# Mutating a nanobody against tubulin-specific chaperone A

The target is tubulin-specific chaperone A from Lepeophtheirus salmonis.

Target sequence: MDQKIKKLKIQTGVVKRLGKEKLSYRKEADMQKAKVEKMKADGRDECEVKKMNECMQESLMMIPDCHRRLENAIPELKAILNEFNSEEYNGNGDVLAAKKALEDSEEHLKAQ

Starting nanobody, numbered sequentially rather than by an antibody scheme: EVQLVESGGGLVQAGGSLRLSCVASGITDSLYNMAWYRQPPGNERDWVATIRGRMLRYADSVKGRFTVSRDNAKNTLYLQMNSLEPEDTATYYCWDKFLEIWGQGTLVTVSS

The predicted pose of the binder on its target:
Amino acid sequence: MDQKIKKLKIQTGVVKRLGKEKLSYRKEADMQKAKVEKMKADGRDECEVKKMNECMQESLMMIPDCHRRLENAIPELKAILNEFNSEEYNGNGDVLAAKKALEDSEEHLKAQ
Amino acid sequence: EVQLVESGGGLVQAGGSLRLSCVASGITDSLYNMAWYRQPPGNERDWVATIRGRMLRYADSVKGRFTVSRDNAKNTLYLQMNSLEPEDTATYYCWDKFLEIWGQGTLVTVSS
């Protein structure tokens, strides 16, 4: 088994997952915000509204955490990918996936 | 493939302590949105605790007795269980919220 390929696949997965997690927390927070506003409009109990708002704030706090972890994961993926410079890896599916994950990560870092 | 494997269960006397482990394989820099659940014999799976980044939440029945922690270097989530009671008897599962995967469980039996 090629240990270099295994490391590449794992770190590619980390970068992809962090981007998706960051986006997921934003979507979750937006849905929770909408729910808080509906609960207020419906006259729901103030304690229930407060609990939902706390859930929203927790989701929002995960976004900068994911951003920081993504920023840290990208250099590691680039270093691993740099070990695949030889022509034997041209067109390799895992190498292509890693390059794609790096490209997508730029958009994830820009997202609010 | 990402897998979660729990361990550390066993037979313990009431008032005793156990530490459960949940090891993730096939991924690193993970375990940031995880939960512990338990399933008492003949009953439904109940929520025990959640970790989201640095934020921890506990079910009322375990507050002050159970503690969740994460060791990133070992890619392991822990559940420290103190002052165990017979009603804590259950199969304990870790769960990854984002990946929506469960471990296979570890049995904890608390005798009188």

All structures and outcomes here are computed predictions, not experimental measurements.

## The CDR1 and CDR2 loops

Does Y to E at the binder's position 32 enhance affinity, reduce it or leave it alone?

It sharply reduces predicted affinity relative to the baseline, the best design so far, which here is the starting nanobody. Y32, in CDR1, rests against the target's R69, whereas the mutant has no reliable binding pose. Glutamate could in principle pair with arginine, but its charge apparently cannot replace a broad aromatic ring.

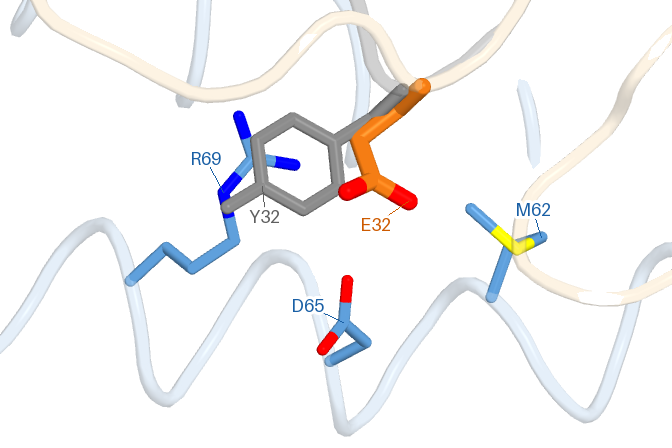
Y to E at position 32 near the target's M62, D65 and R69, with the old side chain gray, the new one orange and target residues blue. In every panel, a dashed line is a polar contact in that particular model; only those that persist from model to model count as bonds in the text.

Does M to V at position 55 affect how the binder binds?

It doesn't appear to: predicted binding is about the same. In CDR2, M55 lies against the target's E58, M61 and M62, while the shorter valine keeps only E58. Reaching the target's methionines thus seems dispensable. With nothing gained, the baseline keeps M55.

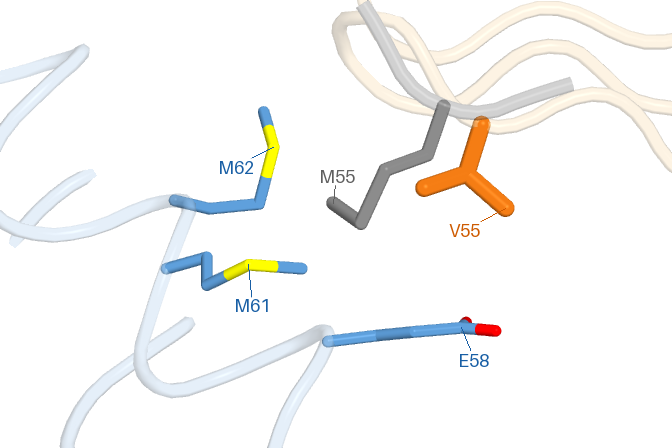
M to V at position 55, with the target's E58, M61 and M62.

Is the effect of D to Y at position 29 positive, negative or null?

Strongly negative for predicted affinity. D29, in CDR1, forms a salt bridge with the target's R69 and backbone hydrogen bonds with R17 and R69. Tyrosine removes the negative charge and adds bulk near these arginines, and either change could explain why the mutant cannot be placed with confidence.

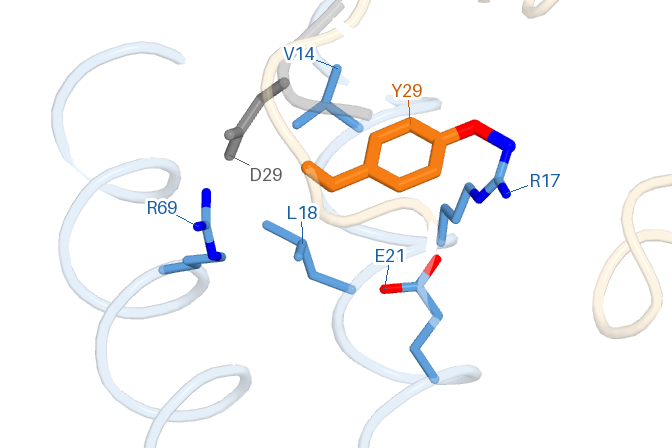
D to Y at position 29, with the target's V14, R17, L18, E21 and R69.

Is binding tighter or looser after I to K at position 27, S to M at position 30 and R to I at position 57?

Much looser, the prediction says, and no dependable complex emerges. In the baseline, I27 packs against the target's R17, S30 grazes it, and R57 in CDR2 forms a salt bridge with the target's E58. Lysine may be repelled by R17, methionine may crowd it, and isoleucine cannot form a salt bridge. Since the mutations arrive together, none can be singled out.

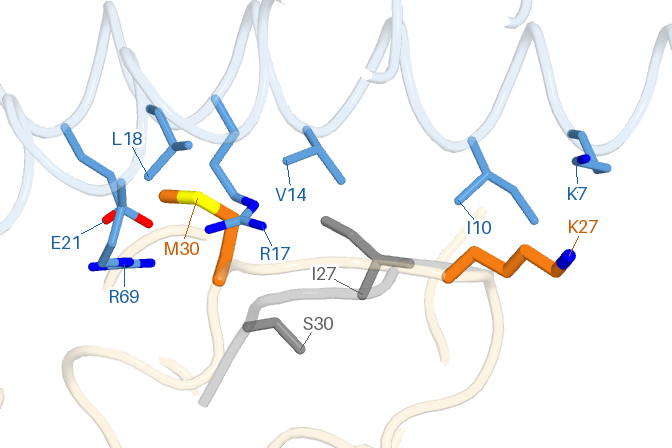
I to K at position 27 and S to M at position 30, laid onto the baseline's pose near the target's V14, R17, L18 and R69.

Is D to L at position 29 likely to harm binding?

Yes, it is predicted to be very harmful. D29's salt bridge to the target's R69 and its backbone hydrogen bonds give way to an uncertain pose. Leucine is smaller than tyrosine and branches like aspartate, so losing the charged, polar group looks a likelier cause than bulk alone.

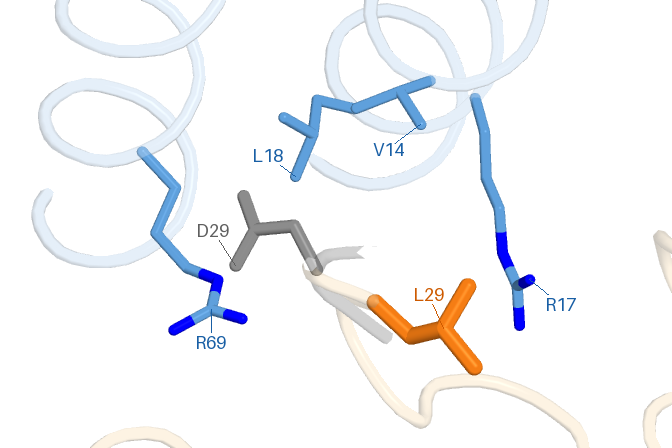
D to L at position 29, with the target's V14, R17, L18 and R69.

True or false: with M to N at position 55, the mutant binds about as well as the baseline?

False; it is predicted to bind far worse. M55's packing against the target's E58, M61 and M62 is replaced by no clear arrangement. Valine is also short, yet tolerated, so the trouble is probably asparagine's polarity: an amide is costly to bury without hydrogen-bond partners.

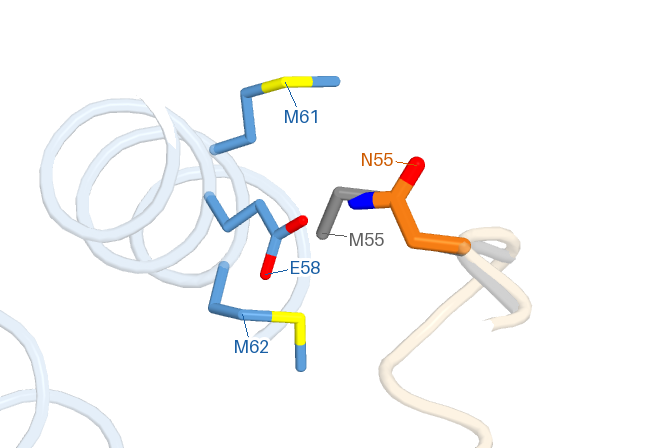
M to N at position 55, laid onto the baseline's pose beside the target's E58, M61 and M62.

Would you class Y to I at position 32 as affinity-enhancing, affinity-reducing or neutral?

Affinity-reducing in the prediction, and by a wide margin. Y32 packs against the target's R69, but the isoleucine mutant finds no convincing fit. With both an acidic and an aliphatic replacement faring badly, the position seems to need tyrosine's reach or its flat ring, a good surface for arginine to lie against.

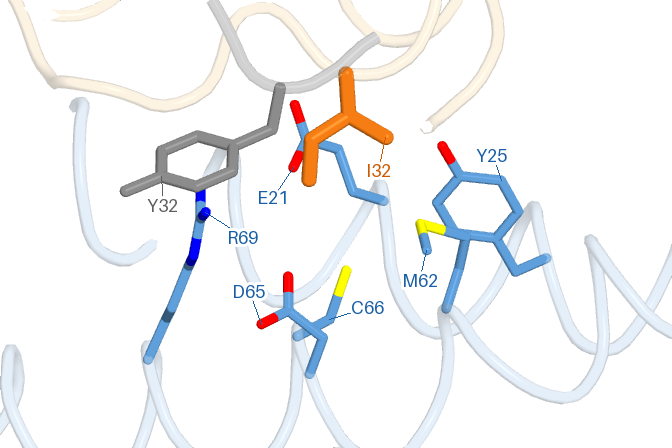
Y to I at position 32, with the target's Y25, M62, D65 and R69 among the residues shown.

## Around the target's E28, R17 and M62

Does R to A at position 52 make a difference to binding?

It seems to: predicted binding weakens drastically. R52, in CDR2, forms salt bridges with the target's E28 and E58 and a hydrogen bond with S59. Alanine has neither the length nor the charge to serve this acidic patch. The mutant's pose is unresolved, suggesting that the arginine is an anchor.

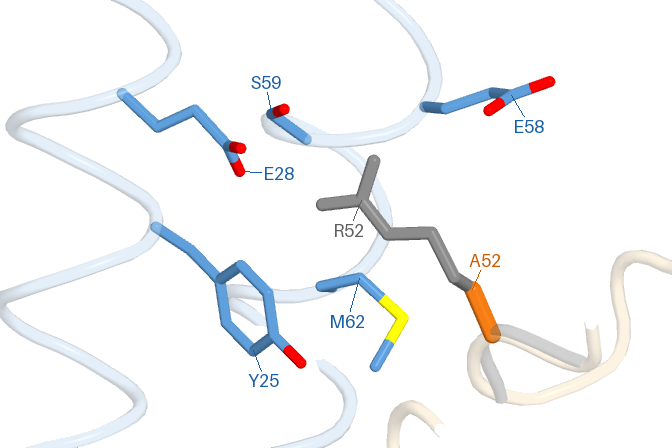
R to A at position 52, laid onto the baseline's pose near the target's Y25, E28, E58, S59 and M62.

What is the effect on affinity of S to A at position 30: positive, negative or null?

Positive, according to the prediction. Serine and alanine at this CDR1 position both merely brush the target's R17, so the contacts do not explain the gain. Perhaps dropping the hydroxyl makes the residue easier to bury or better suits the loop's shape. This mutant becomes the baseline.

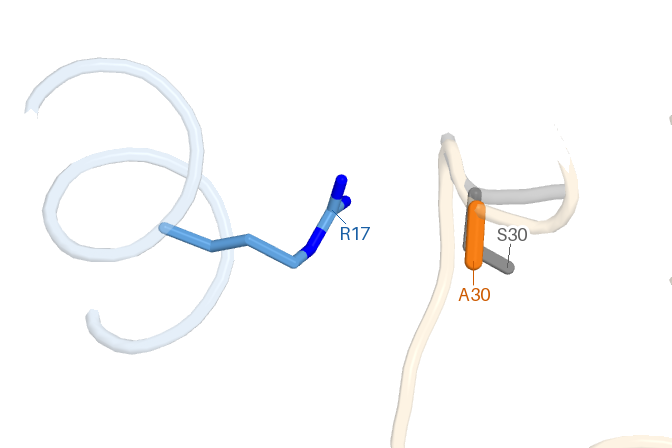
S to A at position 30, beside the target's R17.

Tighter or looser binding after G to L at position 53?

Far looser, as modelled. G53, next to R52 in CDR2, makes only glancing contact with the target's M62. Leucine might seem a natural partner for methionine, but the mutant has no trustworthy pose. There may be no room for a side chain, or the loop may need a backbone shape that glycine adopts most easily.

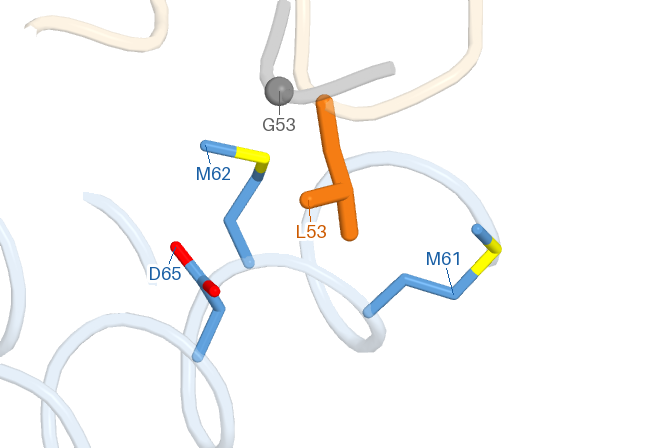
G to L at position 53, with the target's M61, M62 and D65.

Should we expect D to Q at position 29 to hurt binding?

Yes, the predicted loss is large. Glutamine can make hydrogen bonds, but it is longer than aspartate and cannot reproduce the salt bridge to the target's R69, and the complex becomes uncertain. Tyrosine, leucine and glutamine all lack a negative charge, which points to that charge as what matters here.

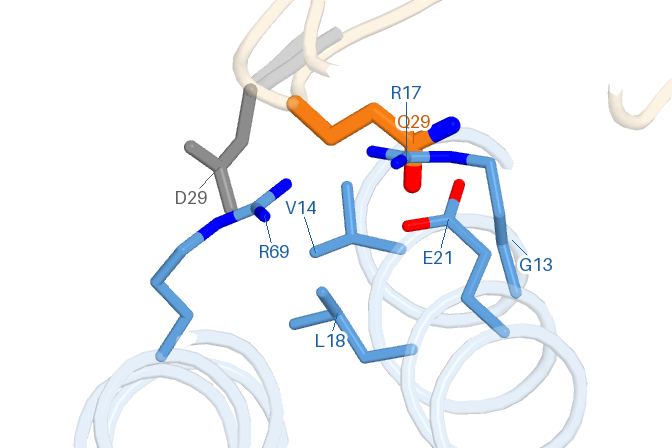
D to Q at position 29, laid onto the baseline's pose near the target's V14, R17, L18 and R69.

## CDR3 and the neighboring loops

Is it true that a mutant with M to L at position 55, R to Q at position 57 and F to I at position 98 binds about as well as the baseline?

No; it is predicted to bind better, and it becomes the baseline. L55 packs on the target's C55 and E58, where methionine met E58 and M62. Q57 gives up the salt bridge to E58 and just skims the target's C55. In CDR3, I98 lies against the target's R17, K20 and E21, where phenylalanine met E21, S24 and Y25.

CDR1's contacts shift too. I27 gains packing on the target's G13 and V14, and A30 gains a backbone hydrogen bond to R17. The backbone hydrogen bonds from T28 and D29 to R17 disappear, as does N33's hydrogen bond to the target's Y25. The binder may be settling into a better overall fit, but no single mutation can take the credit.

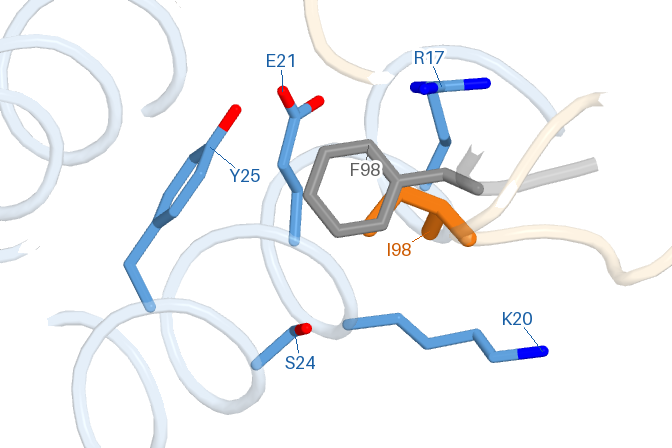
F to I at position 98, with the target's R17, K20, E21, S24 and Y25.

Is N to L at position 33 affinity-enhancing, affinity-reducing or neutral?

Strongly affinity-reducing, by prediction. N33, in CDR1, now packs against the target's Y25, while the leucine mutant cannot be positioned reliably. The lost packing does not by itself explain this, since leucine can pack on a ring too. The spot may need a compact, polar side chain.

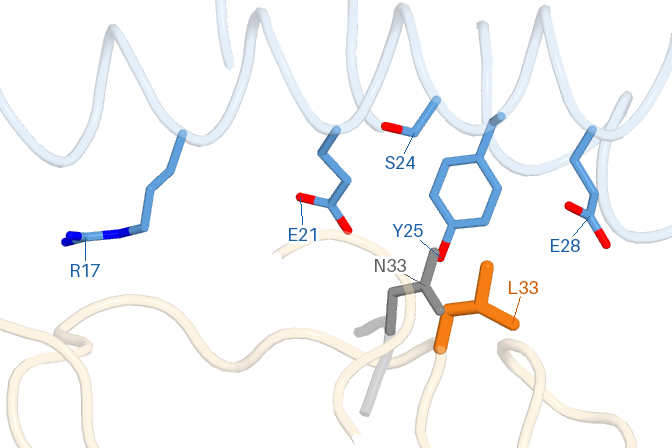
N to L at position 33, with the target's R17, E21, S24, Y25 and E28.

Does D to P at position 96 change how the binder binds?

Apparently so: computed binding is far weaker. In the baseline, D96 in CDR3 forms a salt bridge with the target's R17. Proline removes the charge and constrains the backbone, and either could account for the lack of a well-defined complex.

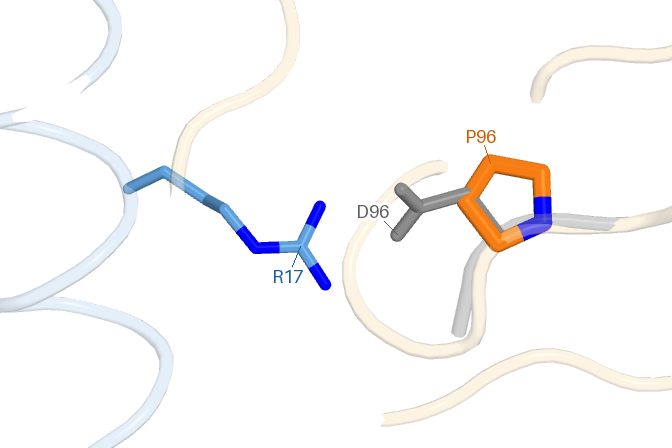
D to P at position 96, laid onto the baseline's pose beside the target's R17.

Is I to N at position 98 positive, negative or null for affinity?

Very negative in the model. I98 packs against the target's R17, K20 and E21, whereas asparagine yields no credible pose. Those target residues have charged tips but hydrocarbon stems, which offer a surface for nonpolar packing. Phenylalanine and isoleucine both support a modelled complex, so this position probably needs a hydrophobic side chain.

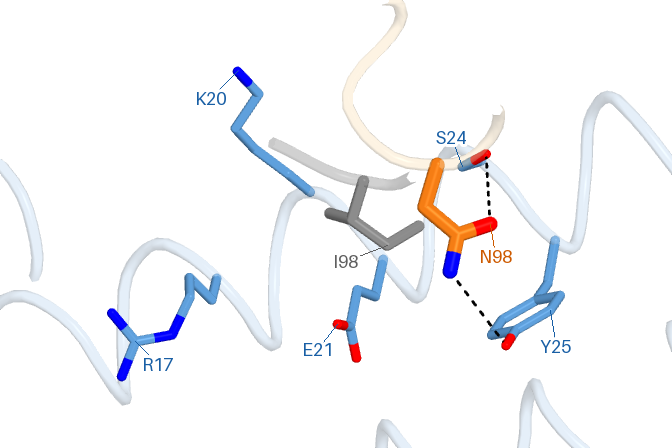
I to N at position 98, with the target's R17, K20, E21, S24 and Y25.

Does binding tighten or loosen with L to M at position 55, D to S at position 96 and L to Y at position 99?

It is predicted to loosen greatly, leaving the pose in doubt. In the baseline, L55 packs on the target's C55 and E58, D96 pairs with R17, and L99 in CDR3 lightly touches R17. Methionine serves at position 55 in earlier baselines, and serine, like proline, removes D96's charge. That makes the salt bridge a plausible suspect, but the larger tyrosine could also be responsible, and this mutant cannot separate them.

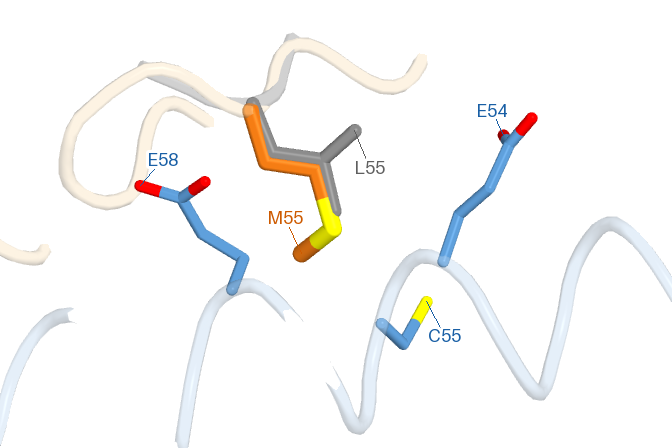
L to M at position 55, laid onto the baseline's pose near the target's E54, C55 and E58.

Is K to P at position 97 likely to be harmful to binding?

No, it is predicted to help, and the mutation is kept. K97, in CDR3, only grazes the target's E28, and proline has no lasting target contact. Elsewhere, N33 gains a backbone hydrogen bond to the target's R17 and L99 now packs against it, while Y32 loses a backbone hydrogen bond to the target's Y25. The benefit is probably indirect, with proline holding CDR3 in a shape that presents its neighbors well.

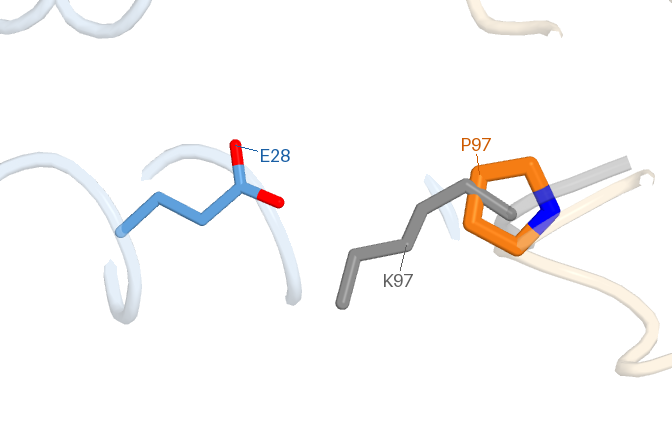
K to P at position 97, with the target's E28.

## What the target asks of a binder

This mutant is the best design overall, with a confidently modelled interface and predicted binding far better than the starting nanobody's. It carries S to A at position 30, M to L at position 55, R to Q at position 57, K to P at position 97 and F to I at position 98.

Final sequence: EVQLVESGGGLVQAGGSLRLSCVASGITDALYNMAWYRQPPGNERDWVATIRGRLLQYADSVKGRFTVSRDNAKNTLYLQMNSLEPEDTATYYCWDPILEIWGQGTLVTVSS

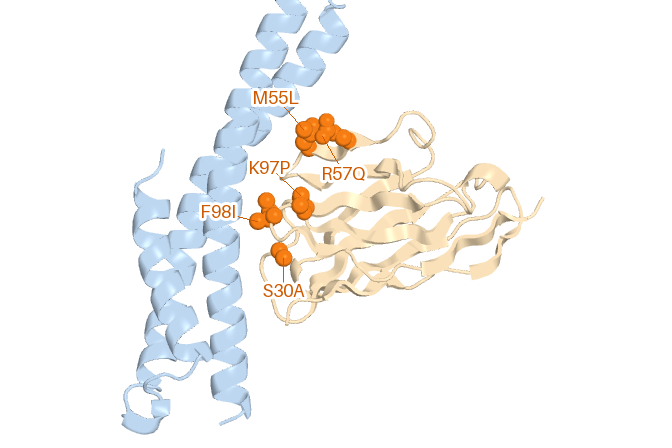
The final complex, with the target pale blue, the binder pale orange and the side chains that differ from the start as orange spheres.

The predictions favor a binder that surrounds the target's R17 and matches the charges on the nearby helices. Against R17, the binder's D96 supplies a salt bridge, A30 and N33 make backbone hydrogen bonds, and I27, I98 and L99 provide nonpolar packing. The target's R69 is best served by aspartate at position 29 and tyrosine at position 32. The acidic patch calls for arginine at position 52, which in the final design pairs with the target's E28, hydrogen-bonds to S59 and the backbone of C55, and packs on Y25.

The predictions also favor nonpolar side chains at the binder's positions 55 and 98, alanine at 30, asparagine at 33, glycine at 53 and proline at 97. The salt bridge from position 57 appears expendable, at least alongside L55 and I98. They argue against removing the charge at 29, 52 or 96, trading the ring at 32 for glutamate or isoleucine, putting asparagine at 55 or 98, and putting leucine at 33 or 53.